Review of a nanobody designed against a Spirochaetia PTS EIIA protein

The target was a PTS EIIA type-2 domain-containing protein from Spirochaetia, possibly a single domain of it. The site combined an arginine-rich helix with the loops beside it.

Target sequence: MFVYSIVVDIRNDCRSVICQLQATEKTQAILEVIDSCNIFSSLPDIERFKRGVLRRERAQTTGIGHGVAIAHGKILGLNEVHIALGISRDGLEYGSADGMPVHLLFVIASSPSIQMEYLGALSSILRSVRTEEMRSHLLDIHQSKSDEACQRFFSMMADQRFVWFCKDNQ

Starting nanobody (VHH): EVQLVESGGGLVQPGGSLTLSCAASGFLEDDATLAWYRQAPGKKRELVAFIASSGYTHYMDSVKGRFTISRDNAKNSVYLQMNSLRAEDTAVYYCAADSFDSDGLSWGQGTLVTVSS

The two are predicted to dock like this:
């Protein structure tokens, strides 16, 4: 049984879900998620993380089909997995394995020292998007309710040990 | 494949200083991050510090202000200057390289640092 951790040195906002991405293609969408989600603002080398994610994406698409992509990178200095979700209702030009647009873009930051936690997070994401109904529930997350978005995403991922920062922000 | 060779370990008194060096030979990618890890007896290996090819540095909290990591890209070397050493710094120190194209960290064989009166 694992619980969510709250970082002692917390900013008052937490944003790990973007309800409507502005970008329309792969590279800009990945960067938008990384730059816009506060879950990533404390990464110990965010520029290297960006380069790593994009380099991995160039080697092989992370678009796994059914409108889902799971972009990821590893950097040193993380003790917990960080996950964000970007939603594109119109779809992203992503080069997915099934040739279809991506509507649900997950971005994962991990570290070599937490490989088992990374695999657990990946497994939980895959369970959360397994059926069309589950994917539709994620697509219904409303942009004006970012705290609710994080709570719905957290509830779908509750059986995983990783860090989420999703608070009401004034 | 990269080979990492550490040097500079030894016995030092509390409050003393020591410089660790690590030379990389073989193929090391230009964008590799170089790091020092340590492992005390009975403990898990832990990250001490890293330095990216850009010069960005990161330190674990317990060594901030006492340890300084640096690198010489021309020599493919990384250094750890350790000041104000404490007994809890006693460990085997490992040099590591993290490259985008590798399947994990490359490790040196380690150098022992003992902080004792």
């Amino acid at each position: 049984m694992f619980v969510y951790s709250i970082v002692v040195d917390i900013r008052n906002d937490c944003r790990s879900v973007i309800c409507q991405l502005q970008a329309t293609e792969k590279t800009q969408a990945i960067l938008e998620v990384i730059d816009s989600c506060n879950i990533f603002s404390s990464l110990p080398d965010i520029e290297r993380f960006k380069r790593g994610v994009l380099r991995r994406e160039r080697a092989q698409t992370t678009g796994i089909g059914h409108g889902v992509a799971i972009a990821h990178g590893k950097i040193l200095g993380l003790n917990e997995v960080h996950i964000a979700l970007g939603i594109s209702r119109d779809g992203l030009e992503y080069g997915s394995a099934d040739g279809m647009p991506v509507h649900l873009l997950f971005v994962i930051a991990s570290s070599p020292s937490i490989q088992m936690e990374y695999l657990g997070a990946l497994s939980s994401i895959l369970r959360s998007v397994r059926t069309e109904e589950m994917r539709s529930h994620l697509l219904d997350i409303h942009q004006s309710k970012s705290d609710e978005a994080c709570q719905r995403f957290f509830s779908m991922m509750a059986d995983q040990r990783f860090v989420w920062f999703c608070k009401d922000n004034q | 494949e990269v080979q990492l060779v550490e040097s500079g370990g030894g016995l030092v008194q509390p409050g003393g200083s020591l410089t660790l060096s690590c030379a990389a030979s073989g193929f090391l990618e230009d964008d590799a991050t170089l790091a020092w890890y340590r492992q005390a007896p009975g403990k898990k290996r832990e990250l001490v510090a890293f330095i990216a090819s850009s010069g960005y540095t990161h330190y674990m909290d317990s060594v901030k202000g006492r340890f300084t990591i640096s690198r010489d890209n021309a020599k493919n070397s990384v250094y750890l200057q350790m000041n104000s050493l404490r007994a809890e710094d006693t460990a085997v120190y490992y040099c590591a390289a993290d490259s985008f194209d590798s399947d994990g960290l490359s490790w040196g064989q380690g150098t022992l640092v003992t902080v004792s009166s």

All structures and binding effects described here were predicted from modelled interfaces, and none was measured. Residues are numbered sequentially along each chain, not by an antibody scheme.

In the starting model, the binder's D31, T33, D98, F100 and D101 met the target helix that carries R48, R51, G52 and R55. The binder's CDR2 residues F50, Y56 and H58 covered a loop patch formed by target P44, D45 and L76. The starting nanobody served as the first working design.

The complex of the target with the mutant bearing F to H at position 50 was predicted to be far looser than with the working design. The phenylalanine had rested against target P44 and L76, and with histidine the binder could not be placed reliably. A smaller, more polar ring was probably a poor match for those nonpolar side chains.

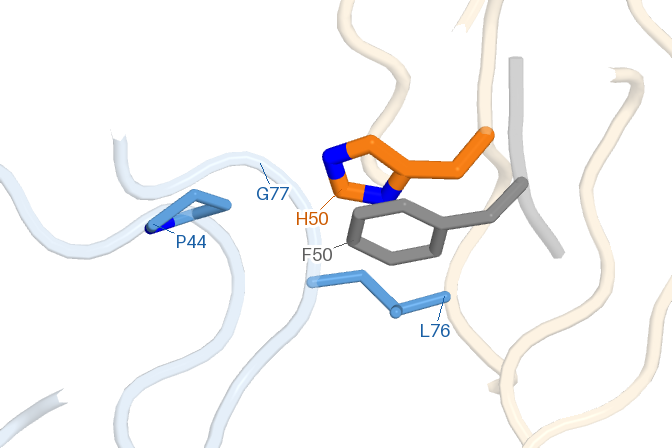
F to H at position 50, with the old side chain in gray, the new one in orange and target P44, L76 and G77 in blue. Here and below, any dashes link polar atoms that lie close in one sampled model; the text counts only contacts that most of the models share.

Relative to the working design, F to Q at position 100 made the nanobody a much poorer predicted binder. This CDR3 ring had lain along the target helix over R48, R51, G52 and R55, and the mutant gave no dependable model of the complex. In this design, the ring's broad contact apparently helped hold the binder in place.

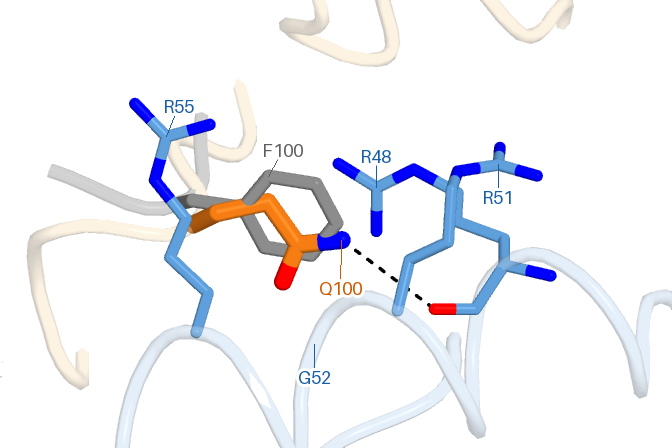
F to Q at position 100, beside target R48, R51, G52 and R55.

With D to S at position 31, affinity was expected to fall sharply. The CDR1 aspartate had formed a salt bridge with target R55 and a hydrogen bond from its backbone to R48. The mutant's placement was uncertain, but losing a negative charge beside so basic a helix was a plausible cause.

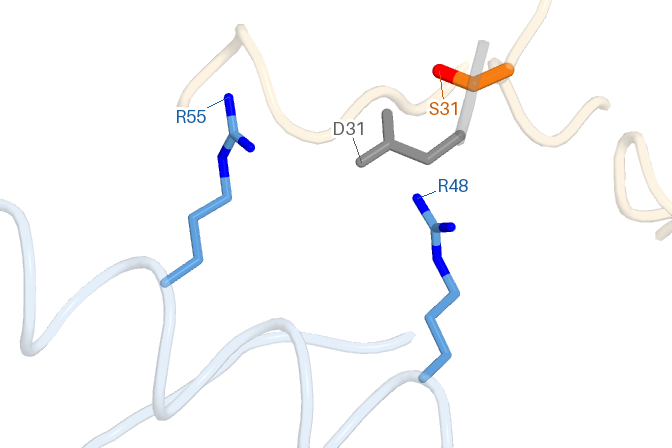
D to S at position 31, with target R48 and R55.

Predicted binding of the mutant with E to D at position 29 paralleled the working design. Neither acid held a stable contact with the target, so shortening the side chain probably cost little. Binder D31 picked up a salt bridge to target R51, without evident benefit, and E29 stayed.

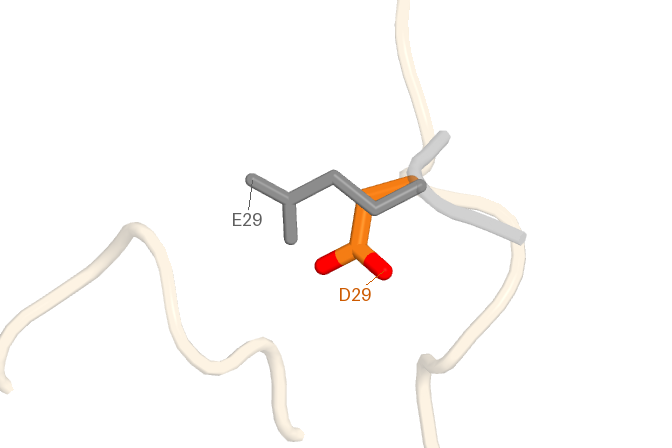
E to D at position 29, with no target residue near enough to be drawn.

The complex with T to V at position 33 was predicted to be about as tight as with the working design. Threonine's hydrogen bond to target R48 gave way to nonpolar contact with the same residue, and binder D31 again paired with target R51. The similarly sized valine seemed an even trade and was not kept.

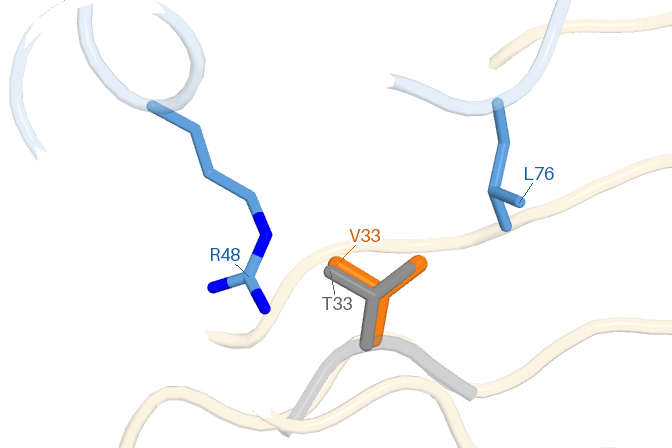
T to V at position 33, near target R48 and L76.

Changing A to V at position 35 made the nanobody a far weaker predicted binder than the working design. Alanine had only grazed target L76, and the valine mutant had no well-defined bound position. There may have been too little room for a branched side chain.

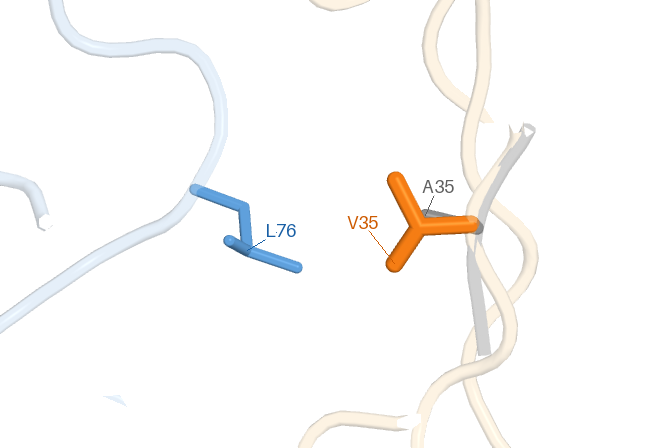
A to V at position 35, next to target L76.

With A to N at position 52, affinity was expected to rise. Alanine had scarcely reached target D45, whereas asparagine formed a hydrogen bond with it. An amide is a natural donor for an acidic partner, which probably explained the gain. N52 became part of the working design.

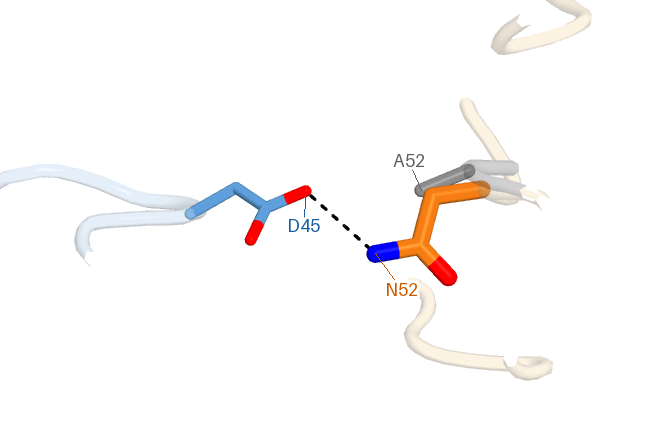
A to N at position 52, with target D45.

Modelled binding of the mutant with Y to F at position 56 matched the new working design. Both rings lay against target P44 and D45. The tyrosine's initial hydrogen bond to the P44 backbone was already absent from the working design, so the hydroxyl appeared dispensable at this stage. Y56 was retained.

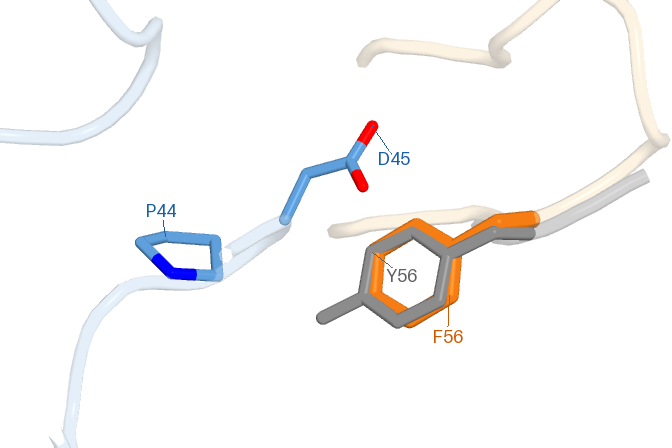
Y to F at position 56, beside target P44 and D45.

The complex with T to V at position 33, now alongside N52, was predicted to be no tighter or looser than with the working design. Valine exchanged the hydrogen bond to target R48 for packing against R48 and L76, while binder D31 gained a salt bridge to target R51. The changes again seemed to balance, and T33 stayed.

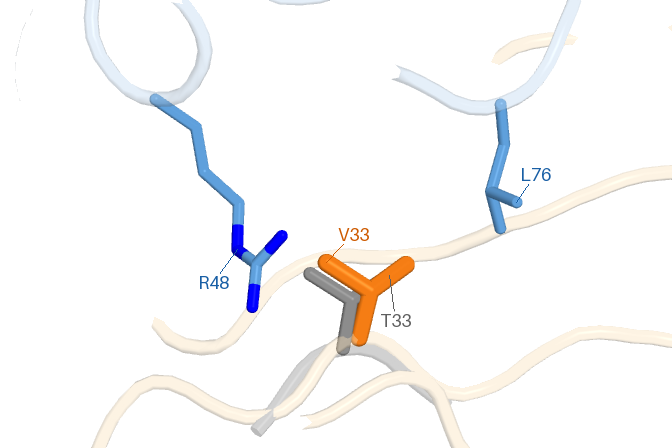
T to V at position 33, shown with target R48 and L76.

Relative to the working design, A to I at position 35 gave a much poorer predicted binder. Isoleucine pressed against target L76, which alanine had only brushed, and binder T33 also came into contact with L76. The added contacts did not explain the loss, though crowding within the binder or at the interface was a possibility.

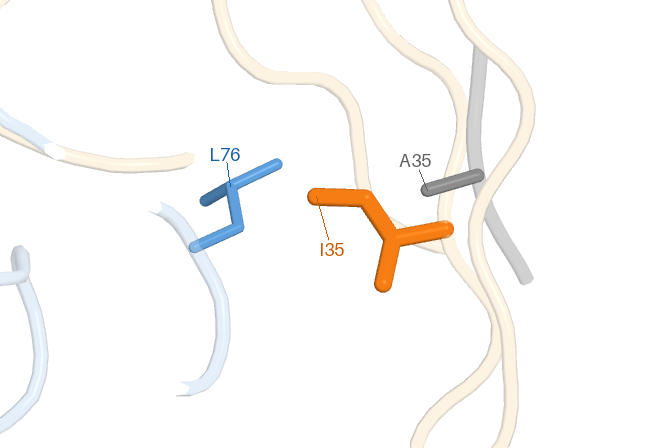
A to I at position 35, next to target L76.

With F to E at position 50, affinity was expected to drop steeply. The ring by then covered target P44, D45 and L76, and no trustworthy complex emerged with glutamate. The mutation probably both removed nonpolar contact and put a negative charge close to D45.

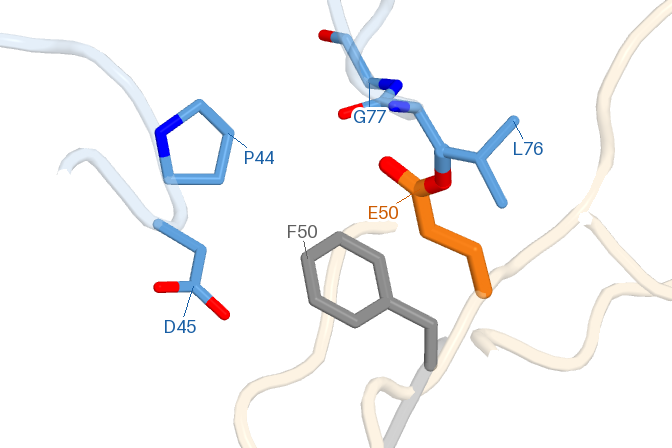
F to E at position 50, among target P44, D45, L76 and G77.

The mutant with A to V at position 35, this time in the presence of N52, underperformed the working design in predicted binding. Valine, like alanine, made only glancing contact with target L76, so the contacts offered no explanation. The loss was milder than before but again suggested a preference for a small residue.

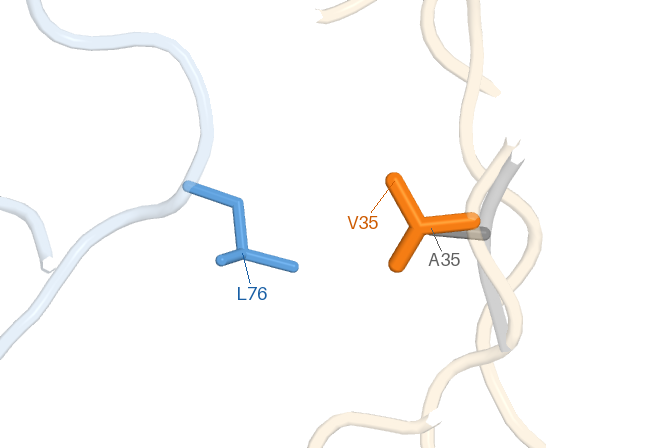
A to V at position 35, shown with target L76.

The complex with F to L at position 50 was predicted to be far looser than with the working design. Leucine kept contact with target L76 but lost P44 and D45. New packing by binder T33, L47 and L105, against target R48, G77 and L76 respectively, did not compensate. Together with the histidine and glutamate mutants, this implied that the position needed phenylalanine's reach as well as its nonpolar character.

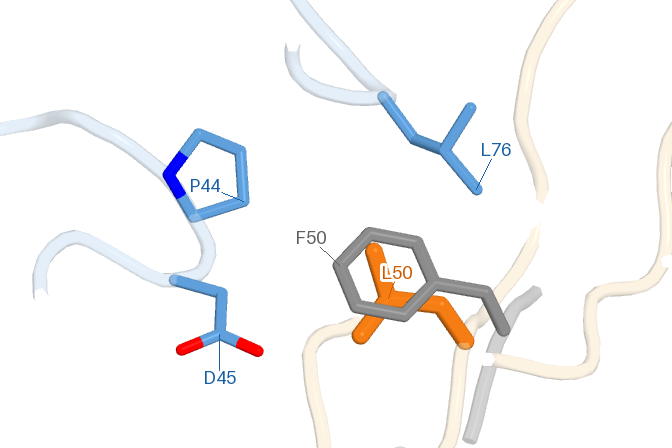
F to L at position 50, with target P44, D45 and L76.

Relative to the working design, A to T at position 32 made the nanobody a better predicted binder. Either residue only skimmed target R48, but the neighbouring binder D31 gained salt bridges to R48 and R51. Threonine may have acted indirectly, settling CDR1 so that the aspartate met the arginines more fully. T32 was carried forward with N52.

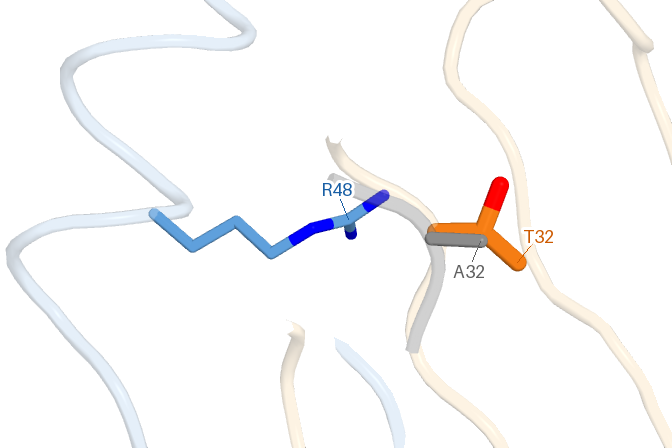
A to T at position 32, near target R48.

With F to Q at position 100, now added to T32 and N52, affinity was expected to rise. Glutamine gave up the ring's contacts with target R51 and G52, stayed against R48 and R55, and formed a hydrogen bond to the R48 backbone. The backbones of binder S99 and S102 also gained hydrogen bonds to target K74. The same mutation had been very damaging in the starting design, so firmer anchoring elsewhere may have let CDR3 trade packing for polar contacts. The separate roles of T32 and N52 in this reversal were not isolated. Q100 joined the working design.

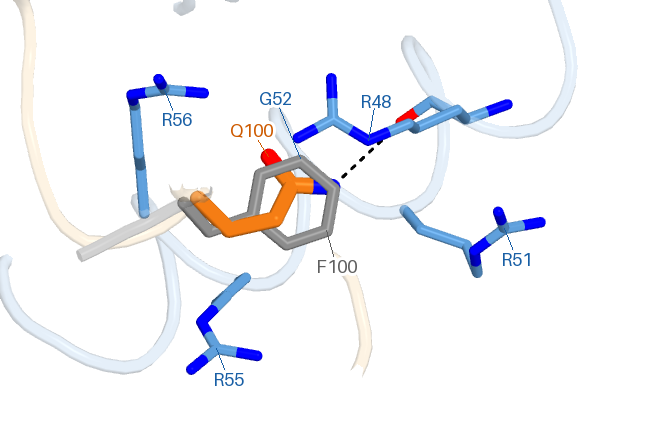
F to Q at position 100, with target R48, R51, G52, R55 and R56.

Computed binding of the mutant with H to L at position 58 was on a par with the working design. Both side chains leaned on target P44, suggesting that simple packing sufficed there. H58 stayed, although the mutant also showed a salt bridge between binder D30 and target R55.

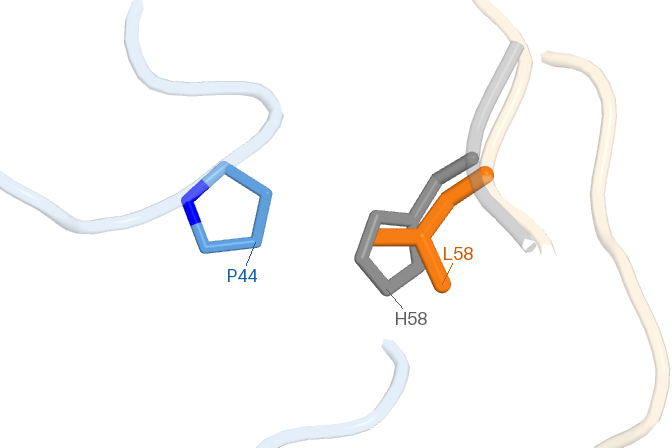
H to L at position 58, beside target P44.

The complex with E to D at position 29 was predicted to be about as tight as with the working design. By then E29 formed a salt bridge with target R55. The shorter aspartate hardly reached that arginine, but binder D30 took over the pairing, which probably offset the loss. E29 was retained.

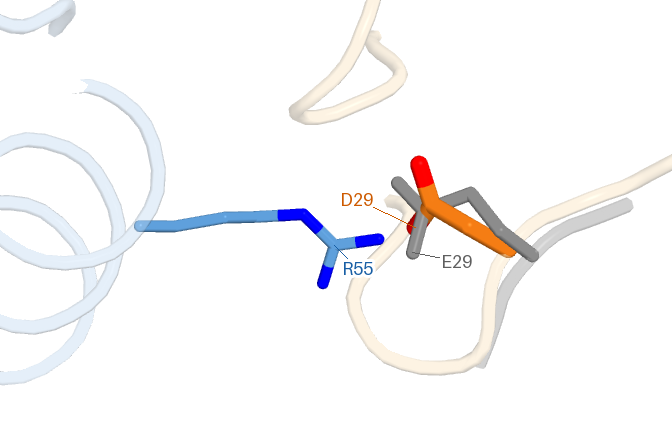
E to D at position 29, with target R55.

The best design overall carried A to T at position 32, A to N at position 52 and F to Q at position 100. It was predicted to bind far better than the starting nanobody, and its interface was modelled with confidence.

Final sequence: EVQLVESGGGLVQPGGSLTLSCAASGFLEDDTTLAWYRQAPGKKRELVAFINSSGYTHYMDSVKGRFTISRDNAKNSVYLQMNSLRAEDTAVYYCAADSQDSDGLSWGQGTLVTVSS

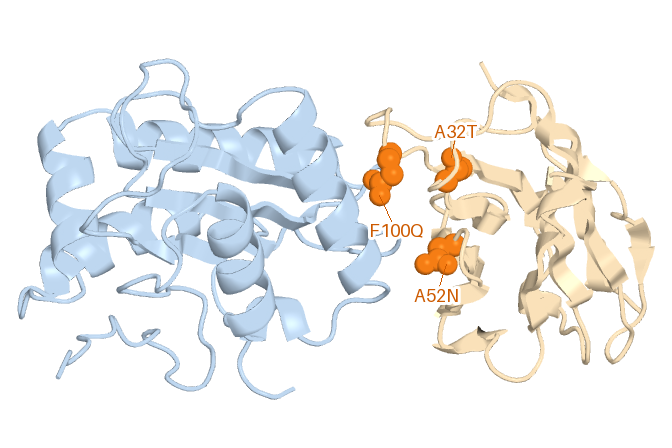
The whole final complex, with the target in pale blue, the binder in pale orange and the side chains that differ from the start as orange spheres.

The predictions favored a binder that met the target's basic residues with acids. In the final model, binder D31 paired with target R48 and R51, E29 and D101 with R55, and D98 with R48 and K74. Of these acids, only D31 was tested by removing its charge. Threonine was preferred to alanine at binder position 32, and glutamine to phenylalanine at 100, the latter only in the design that already held T32 and N52.

At the target's loops, the predictions favored a large nonpolar ring at binder position 50 to span P44, D45 and L76, a hydrogen-bonding asparagine at 52 facing D45, and a small alanine at 35. Binder positions 29, 33, 56 and 58 accepted the replacements tried without gain. The changes to avoid were a smaller or more polar residue at 50, a bulkier branched one at 35, loss of the acid at 31, and replacing the ring at 100 with glutamine before the rest of the interface could support it.